The target is a DUF1579 domain-containing protein from Shewanella, and the binder is a nanobody. The site is a set of strands and neighbouring loops, where hydrophobic patches lie among charged side chains.

Target sequence: MLNYFKSLILFSAMLFSSMALAEKIALPDFCQALAGSWQGEASRPKGQVKAVQVQGLCSGDRRQLTLSVSEHASHPLSETWWFREGDGEIKLTYFNGVDPDKTLFFTLYREESGFSLLGKGVVQQRPAMIRLSFAPQGDGWLWLQKVQYLDQDDDDYQVYRGIALNPAS

Starting nanobody: QLQLVESGGGLVQPGGSLRLSCEASGFPAEYFDFYWYRQAPGKQRELVAFISDDGDTDYADSVKGRFTISRDNAKNTVYLQMNSLRPEDTAIYYCVTGHSLYFLSDEYWGKGTPVTVSS

The two are predicted to dock like this:
Amino acid sequence: MLNYFKSLILFSAMLFSSMALAEKIALPDFCQALAGSWQGEASRPKGQVKAVQVQGLCSGDRRQLTLSVSEHASHPLSETWWFREGDGEIKLTYFNGVDPDKTLFFTLYREESGFSLLGKGVVQQRPAMIRLSFAPQGDGWLWLQKVQYLDQDDDDYQVYRGIALNPAS
Amino acid sequence: QLQLVESGGGLVQPGGSLRLSCEASGFPAEYFDFYWYRQAPGKQRELVAFISDDGDTDYADSVKGRFTISRDNAKNTVYLQMNSLRPEDTAIYYCVTGHSLYFLSDEYWGKGTPVTVSS
């Protein structure tokens, strides 16, 4: 039992070393990984939790991924994340049917256990860095949307929203 | 076009009551969260009350037990019932809305309705 714990600690340390290196990638692997029907819970830090459905559509050439988030198929509101491969970066067109459409540009990275996108944007009328992370969780993903405001020197990334993506049966 | 119009502010004596209204138009307001913020002269804006699209509520400690936020989705209207008013409640009160789950939801602010509590 004690030797098992020591071996587990050493294995964890090696994983942390490997996870220090992120590789910039193009869209295809992320596109394929997020394709399909997902369901789960979405929440913001203030504790509001909603059941959501997420539809991921990866184009046949794997150069476009849409993620459509809604509470249910007949809900009058939804949001759509339209990722497209561009010249060395990923273009996002974001639609929620209420605000003007937004365009953001990201760099996509493969993490050891998932994906992340980093880009600049404007959140609540403040310049910000945006980090989207997709980490494996069960048979699906944990999608975290983090914001670091650039108008304050000591601001850290704050979770803006999280969505659990479980395979829909 | 999304619009929020506050009303119901005015001059009131300490211990009195006011009911603020926020009429929403140009969007499906029943699916949105609503906030009341206030700003006293020379002070930062502060959150006063919150109501979710599902009707869950929360309040600043300074107003708990005295203020009640409510909504009437048939009228696209949000209310703030303010009882036992104190001079420190004097402020401009703003109705604010945003979607509970949108990542890049803009905040939408009304023009505000002034409340003065003095004898």

At the start, CDR1 rests against the target loop H75 to L77, CDR2 forms salt bridges with target K50, and CDR3 reaches across the strands. Every structure and binding outcome here comes from computation, with nothing measured. Mutations always refer to the binder, and the residues they touch belong to the target.

Round 1 tests L101I/Y102L in CDR3. L101 touches target A42 and K50, while Y102 lies against S78, E79 and N96 and makes a backbone hydrogen bond to R44. Predicted affinity turns out lower. I101 keeps the old contacts, but L102 loses S78 and R44, which suggests that leucine covers this surface less well than tyrosine.

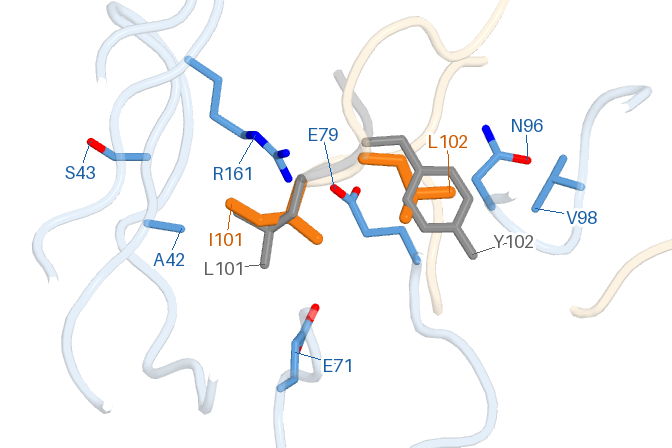
L101I/Y102L near target A42, E79 and N96, with old side chains gray, new ones orange and target residues blue. Each close-up shows one of several predicted models, with close polar atoms joined by dashes; the text goes by what most predictions agree on, which may be fewer bonds.

Round 2 tests A29V/L101W. A29 in CDR1 has no lasting contact, and L101 sits against target A42 and K50. The mutations presumably leave binding on par with the starting design. V29 also stays clear of the target. W101 spreads onto S43, R44, Q48 and V49, but binder D54 loses its salt bridge to K50, perhaps cancelling the gain.

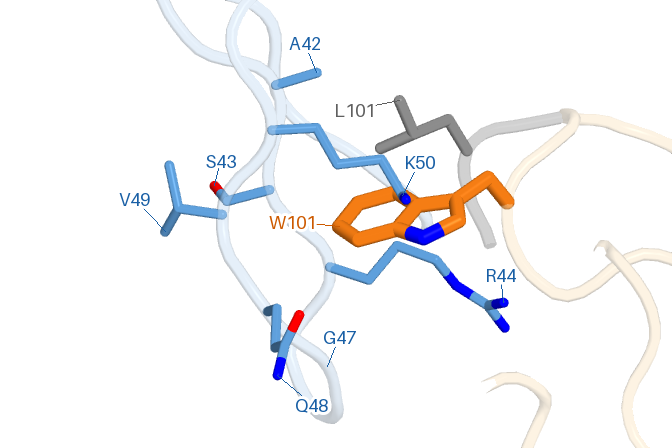
L101W beside target A42, R44, Q48 and K50.

Round 3 tests G98K/S100A in CDR3. G98 has no regular partner, and S100 makes a backbone hydrogen bond to target R44. The modelled hold on the target is stronger, and both mutations carry forward. A100 keeps that bond, while K98 only grazes Q124 and Y160. The benefit may be indirect, since binder D53 and D58 gain salt bridges to target R44 and K46.

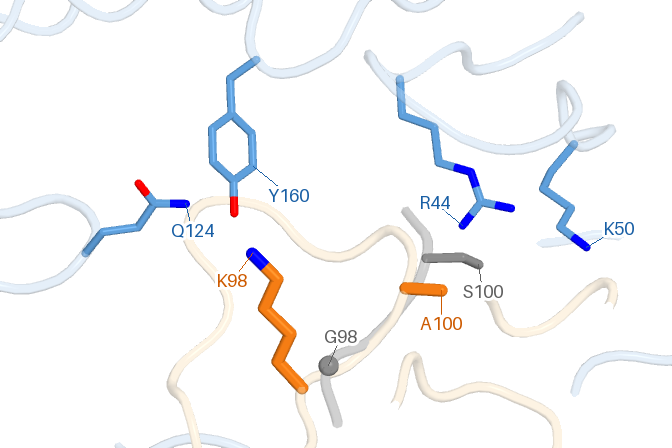
G98K/S100A with target R44, K50, Q124 and Y160.

Round 4 tests F32E/D54L. F32 in CDR1 touches target V98, and D54 in CDR2 touches Q48. Computed affinity turns out far lower. L54 still meets Q48, but E32 loses contact, and the new salt bridges to R44 and K46 disappear. Removing an acid near a basic loop while placing a charge near a hydrophobic patch probably mismatches both surfaces.

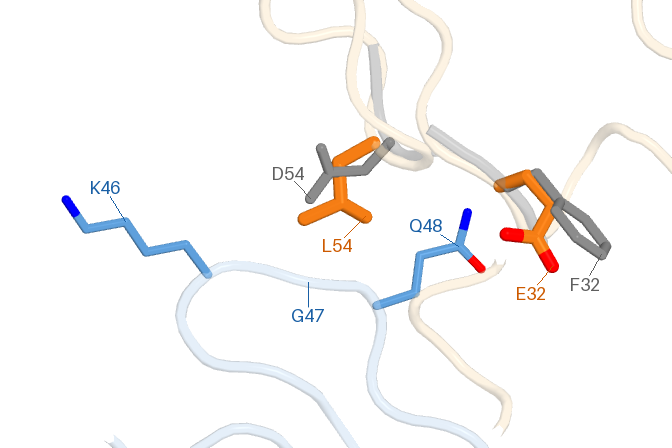
F32E/D54L with target K46, G47 and Q48, the old binder superimposed on the new pose.

Round 5 tests H99L/D106L in CDR3. H99 only brushes target E71, H75 and L77. D106 forms a salt bridge with target K102 but also lies against the like-charged D99. The variant is predicted to bind better than the best design so far and replaces it. L99 settles against N96 and V98, while L106 keeps a backbone hydrogen bond to D99 and gives up the salt bridge. Either added packing or relief of repulsion could explain the gain.

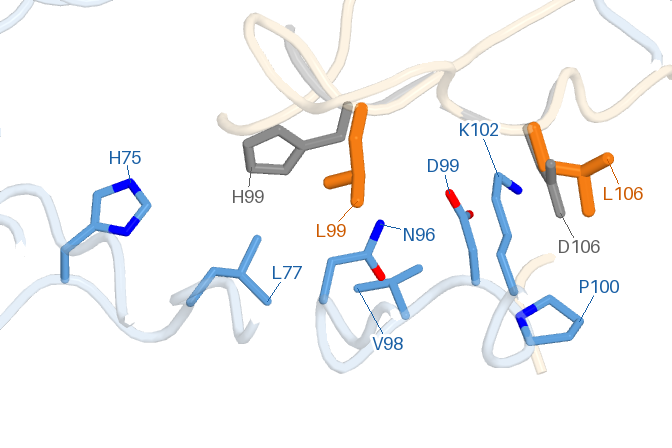
H99L/D106L among target N96, V98, D99 and K102.

Round 6 tests D58E/Y102L. D58 in CDR2 pairs with target K46, and Y102 now rests on L77, E79 and N96. The binder's predicted hold is weaker. E58 keeps its charge yet hardly meets K46, and L102 loses L77. A salt bridge depends on geometry as well as charge, so both mutations may contribute.

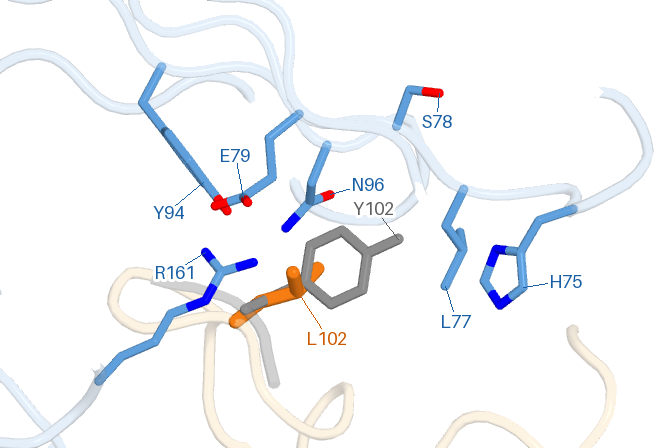
Y102L with target L77, E79 and N96.

Round 7 tests Y102L/S105N. Y102 has the same partners, and S105 in CDR3 makes a backbone hydrogen bond to target Y160. Modelled affinity turns out far lower. L102 again loses L77, N105 makes only glancing contacts, and binder L99 and L101 shed some packing, suggesting that the loop as a whole sits less well.

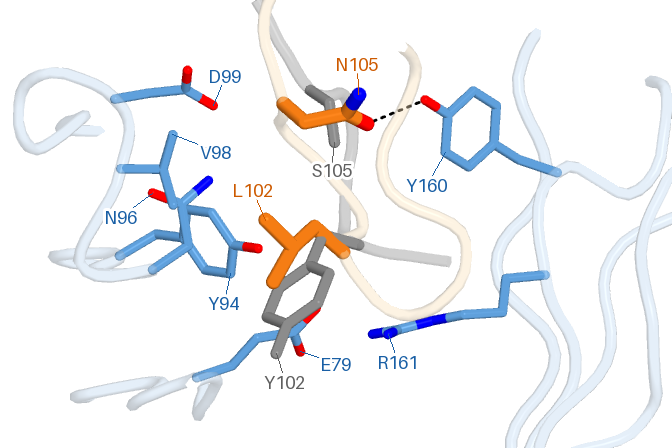
Y102L/S105N near target E79, N96, D99 and Y160.

Round 8 tests F103L/L106D in CDR3. F103 sits among target W81, Y94, L104, I130, L132 and Q145, and L106 lies against D99. In predicted binding, the variant surpasses the best design so far, and both mutations are kept. L103 takes up a different patch, formed by V123, V147 and Y160, while D106 restores the K102 salt bridge. Binder Y35 and K98 also engage target Q124. The smaller side chain may let the nanobody settle toward that loop, though its effect cannot be separated from that of the restored charge.

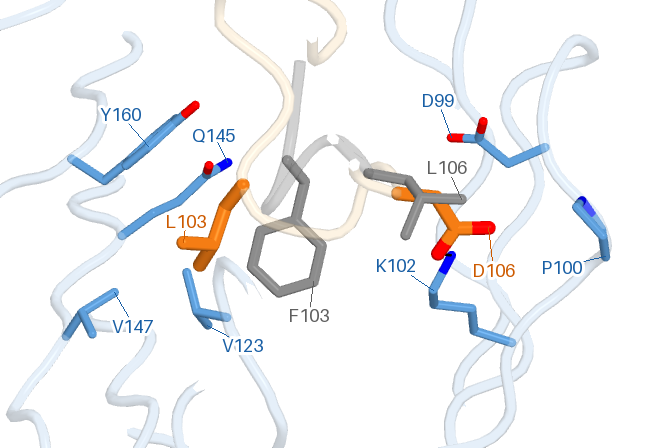
F103L/L106D with target D99, K102, V123, V147 and Y160.

Round 9 tests L101W/E107A in CDR3. L101 now touches target R44, K50 and R161, and E107 touches Q124. The computed hold is about the same, so neither mutation is kept. W101 covers more surface and A107 moves to Q125, but binder D53 loses its salt bridge to K50. As in round 2, tryptophan seems to trade a charge pair for packing.

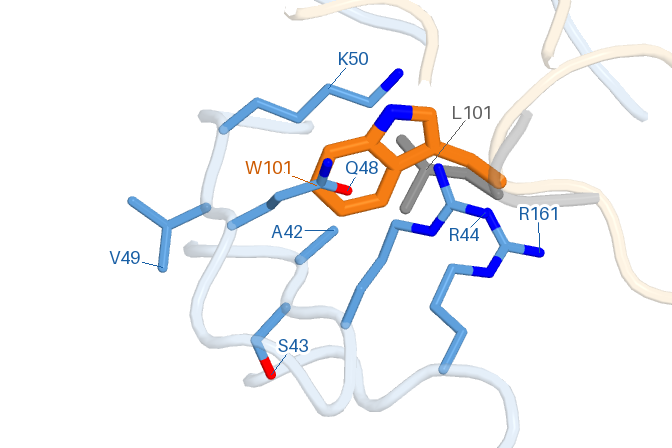
L101W against target R44, Q48, K50 and R161.

Round 10 tests D33I/E107N. D33 in CDR1 forms a salt bridge with target R44, and E107 rests on Q124. Expected affinity turns out lower. I33 finds no stable partner, and N107 shifts to Q125. Since a similar shift is tolerated in round 9, the lost salt bridge is the likelier cause.

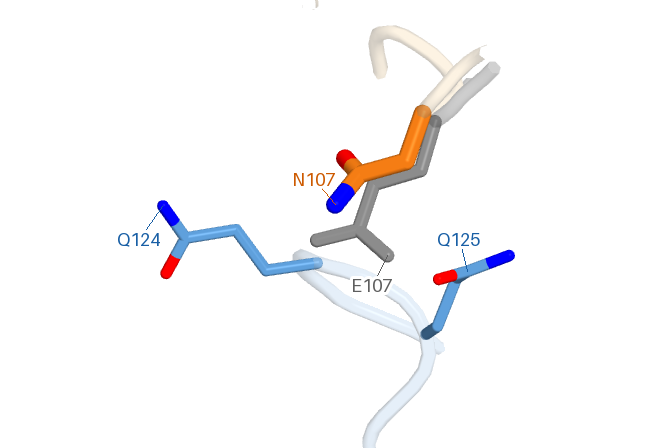
E107N beside target Q124 and Q125.

Round 11 tests F27D/D54H. F27 in CDR1 covers target P76, L77 and V98, and D54 hydrogen-bonds to the backbone of Q48. The mutations presumably make binding inferior to that of the best design so far. D27 retains only V98, and H54 touches Q48 without the hydrogen bond. A small acid is probably a poor substitute for an aromatic ring on this hydrophobic patch.

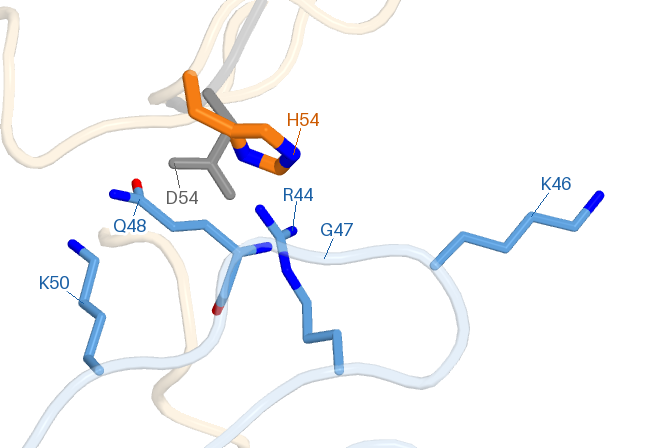
D54H near target R44, K46, Q48 and K50.

Round 12 tests Y102V/S105M. Y102 contacts target L77, E79, N96 and R161, whereas S105 now just skims N96, D99 and K102. The modelled hold is far weaker. V102 reaches only E79, and M105 adds no firm contact. Valine is probably too short to span the surface that tyrosine covers.

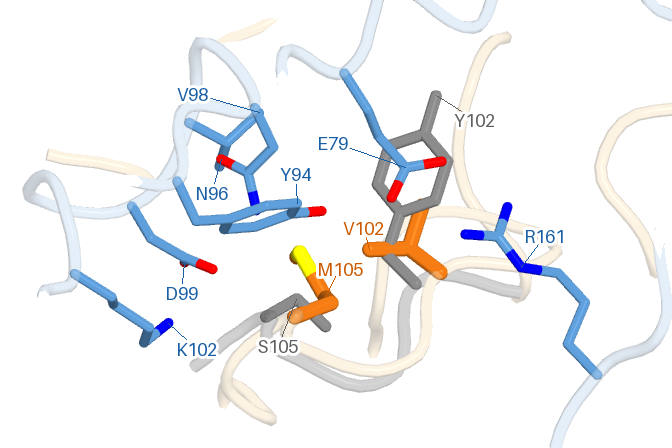
Y102V/S105M with target E79, N96, D99 and R161.

Round 13 tests S52D/L103F. S52 in CDR2 lightly touches target R44, and L103 lies on V123, V147 and Y160. Predicted affinity turns out lower. D52 forms no salt bridge, F103 returns to the pocket around W81 and Y94, and binder Y35 loses its hydrogen bond to Q124. This fits the idea that leucine at 103 allows better seating, although D52 may share the blame.

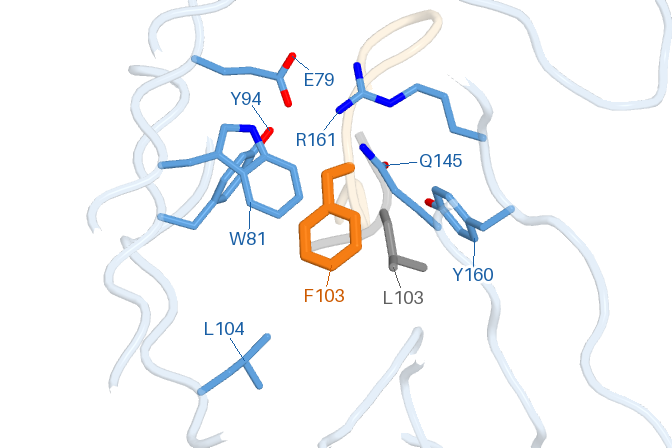
L103F among target W81, Y94, Q145 and Y160.

Round 14 tests A100Y/L103F. A100 scarcely meets target R44, and L103 occupies the patch around V147. The variant is expected to bind far less well than the best design so far. Y100 presses against R44, G47 and K50, F103 again enters the W81 pocket, and the pose shifts, with binder D33 exchanging R44 for K50. Extra bulk at 100 plausibly pushes the nanobody out of position.

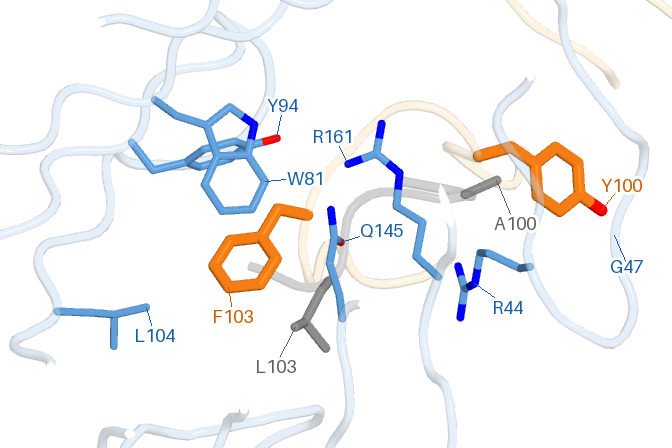
A100Y/L103F with target R44, G47, W81 and Y94.

Round 15 tests F27P/L99Y. Both old residues touch target L77 and V98, and F27 also reaches P76. The predicted hold is weaker. Y99 gains a hydrogen bond to H75 and keeps L77 but leaves V98, which P27 only grazes. The new bond apparently cannot repay the lost hydrophobic contact.

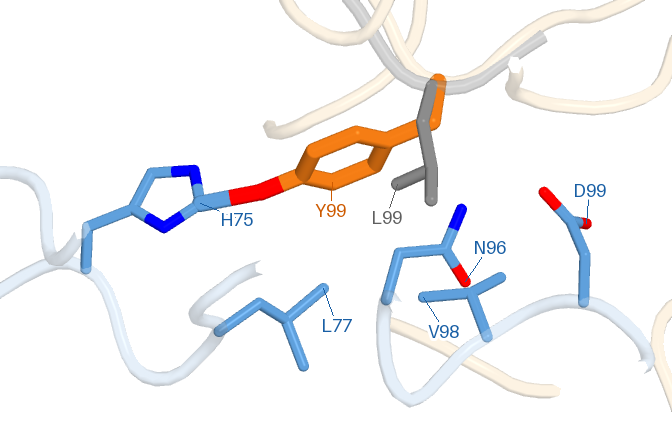
L99Y near target H75, L77 and V98.

The best design overall comes from round 8. It differs from the start by G98K/H99L/S100A/F103L and is predicted to bind far better, with a confidently modelled interface.

Final nanobody: QLQLVESGGGLVQPGGSLRLSCEASGFPAEYFDFYWYRQAPGKQRELVAFISDDGDTDYADSVKGRFTISRDNAKNTVYLQMNSLRPEDTAIYYCVTKLALYLLSDEYWGKGTPVTVSS

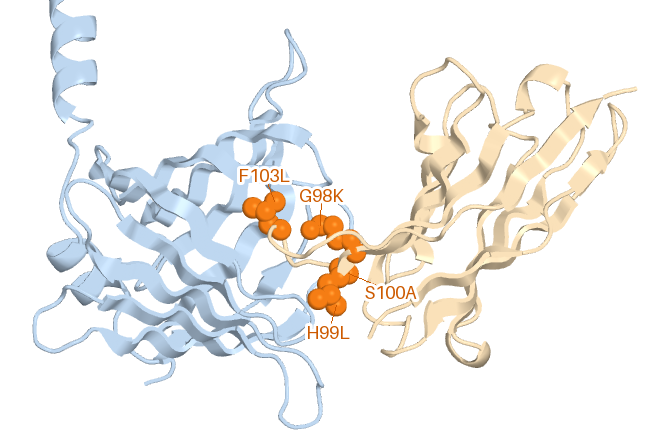
The final complex, with the target pale blue, the binder pale orange and side chains that differ from the start as orange spheres.

Against this target, the predictions favor a CDR3 that combines modest hydrophobic side chains with a tyrosine at 102. Binder L99 covers target L77 and V98, Y102 spans L77, E79, N96 and R161, L103 meets V123, V147 and Y160, and binder L104 lies against W81 and Y94. A small residue suits position 100, K98 reaches target Q124, and tryptophan at 101 brings no evident advantage.

Around that core, the models favor an aromatic F27 on the target's P76, L77 and V98 patch, and aspartates facing basic residues: binder D33 and D53 at R44, D53 also at K50, and D106 at K102. Binder D54 adds a hydrogen bond to the Q48 backbone. The predictions argue against shrinking Y102, enlarging positions 100 and 103, replacing F27 or F32 with acids, and removing the acids that face the target's R44 to K50 stretch. Because the mutations come in pairs, each preference for a single position remains an inference.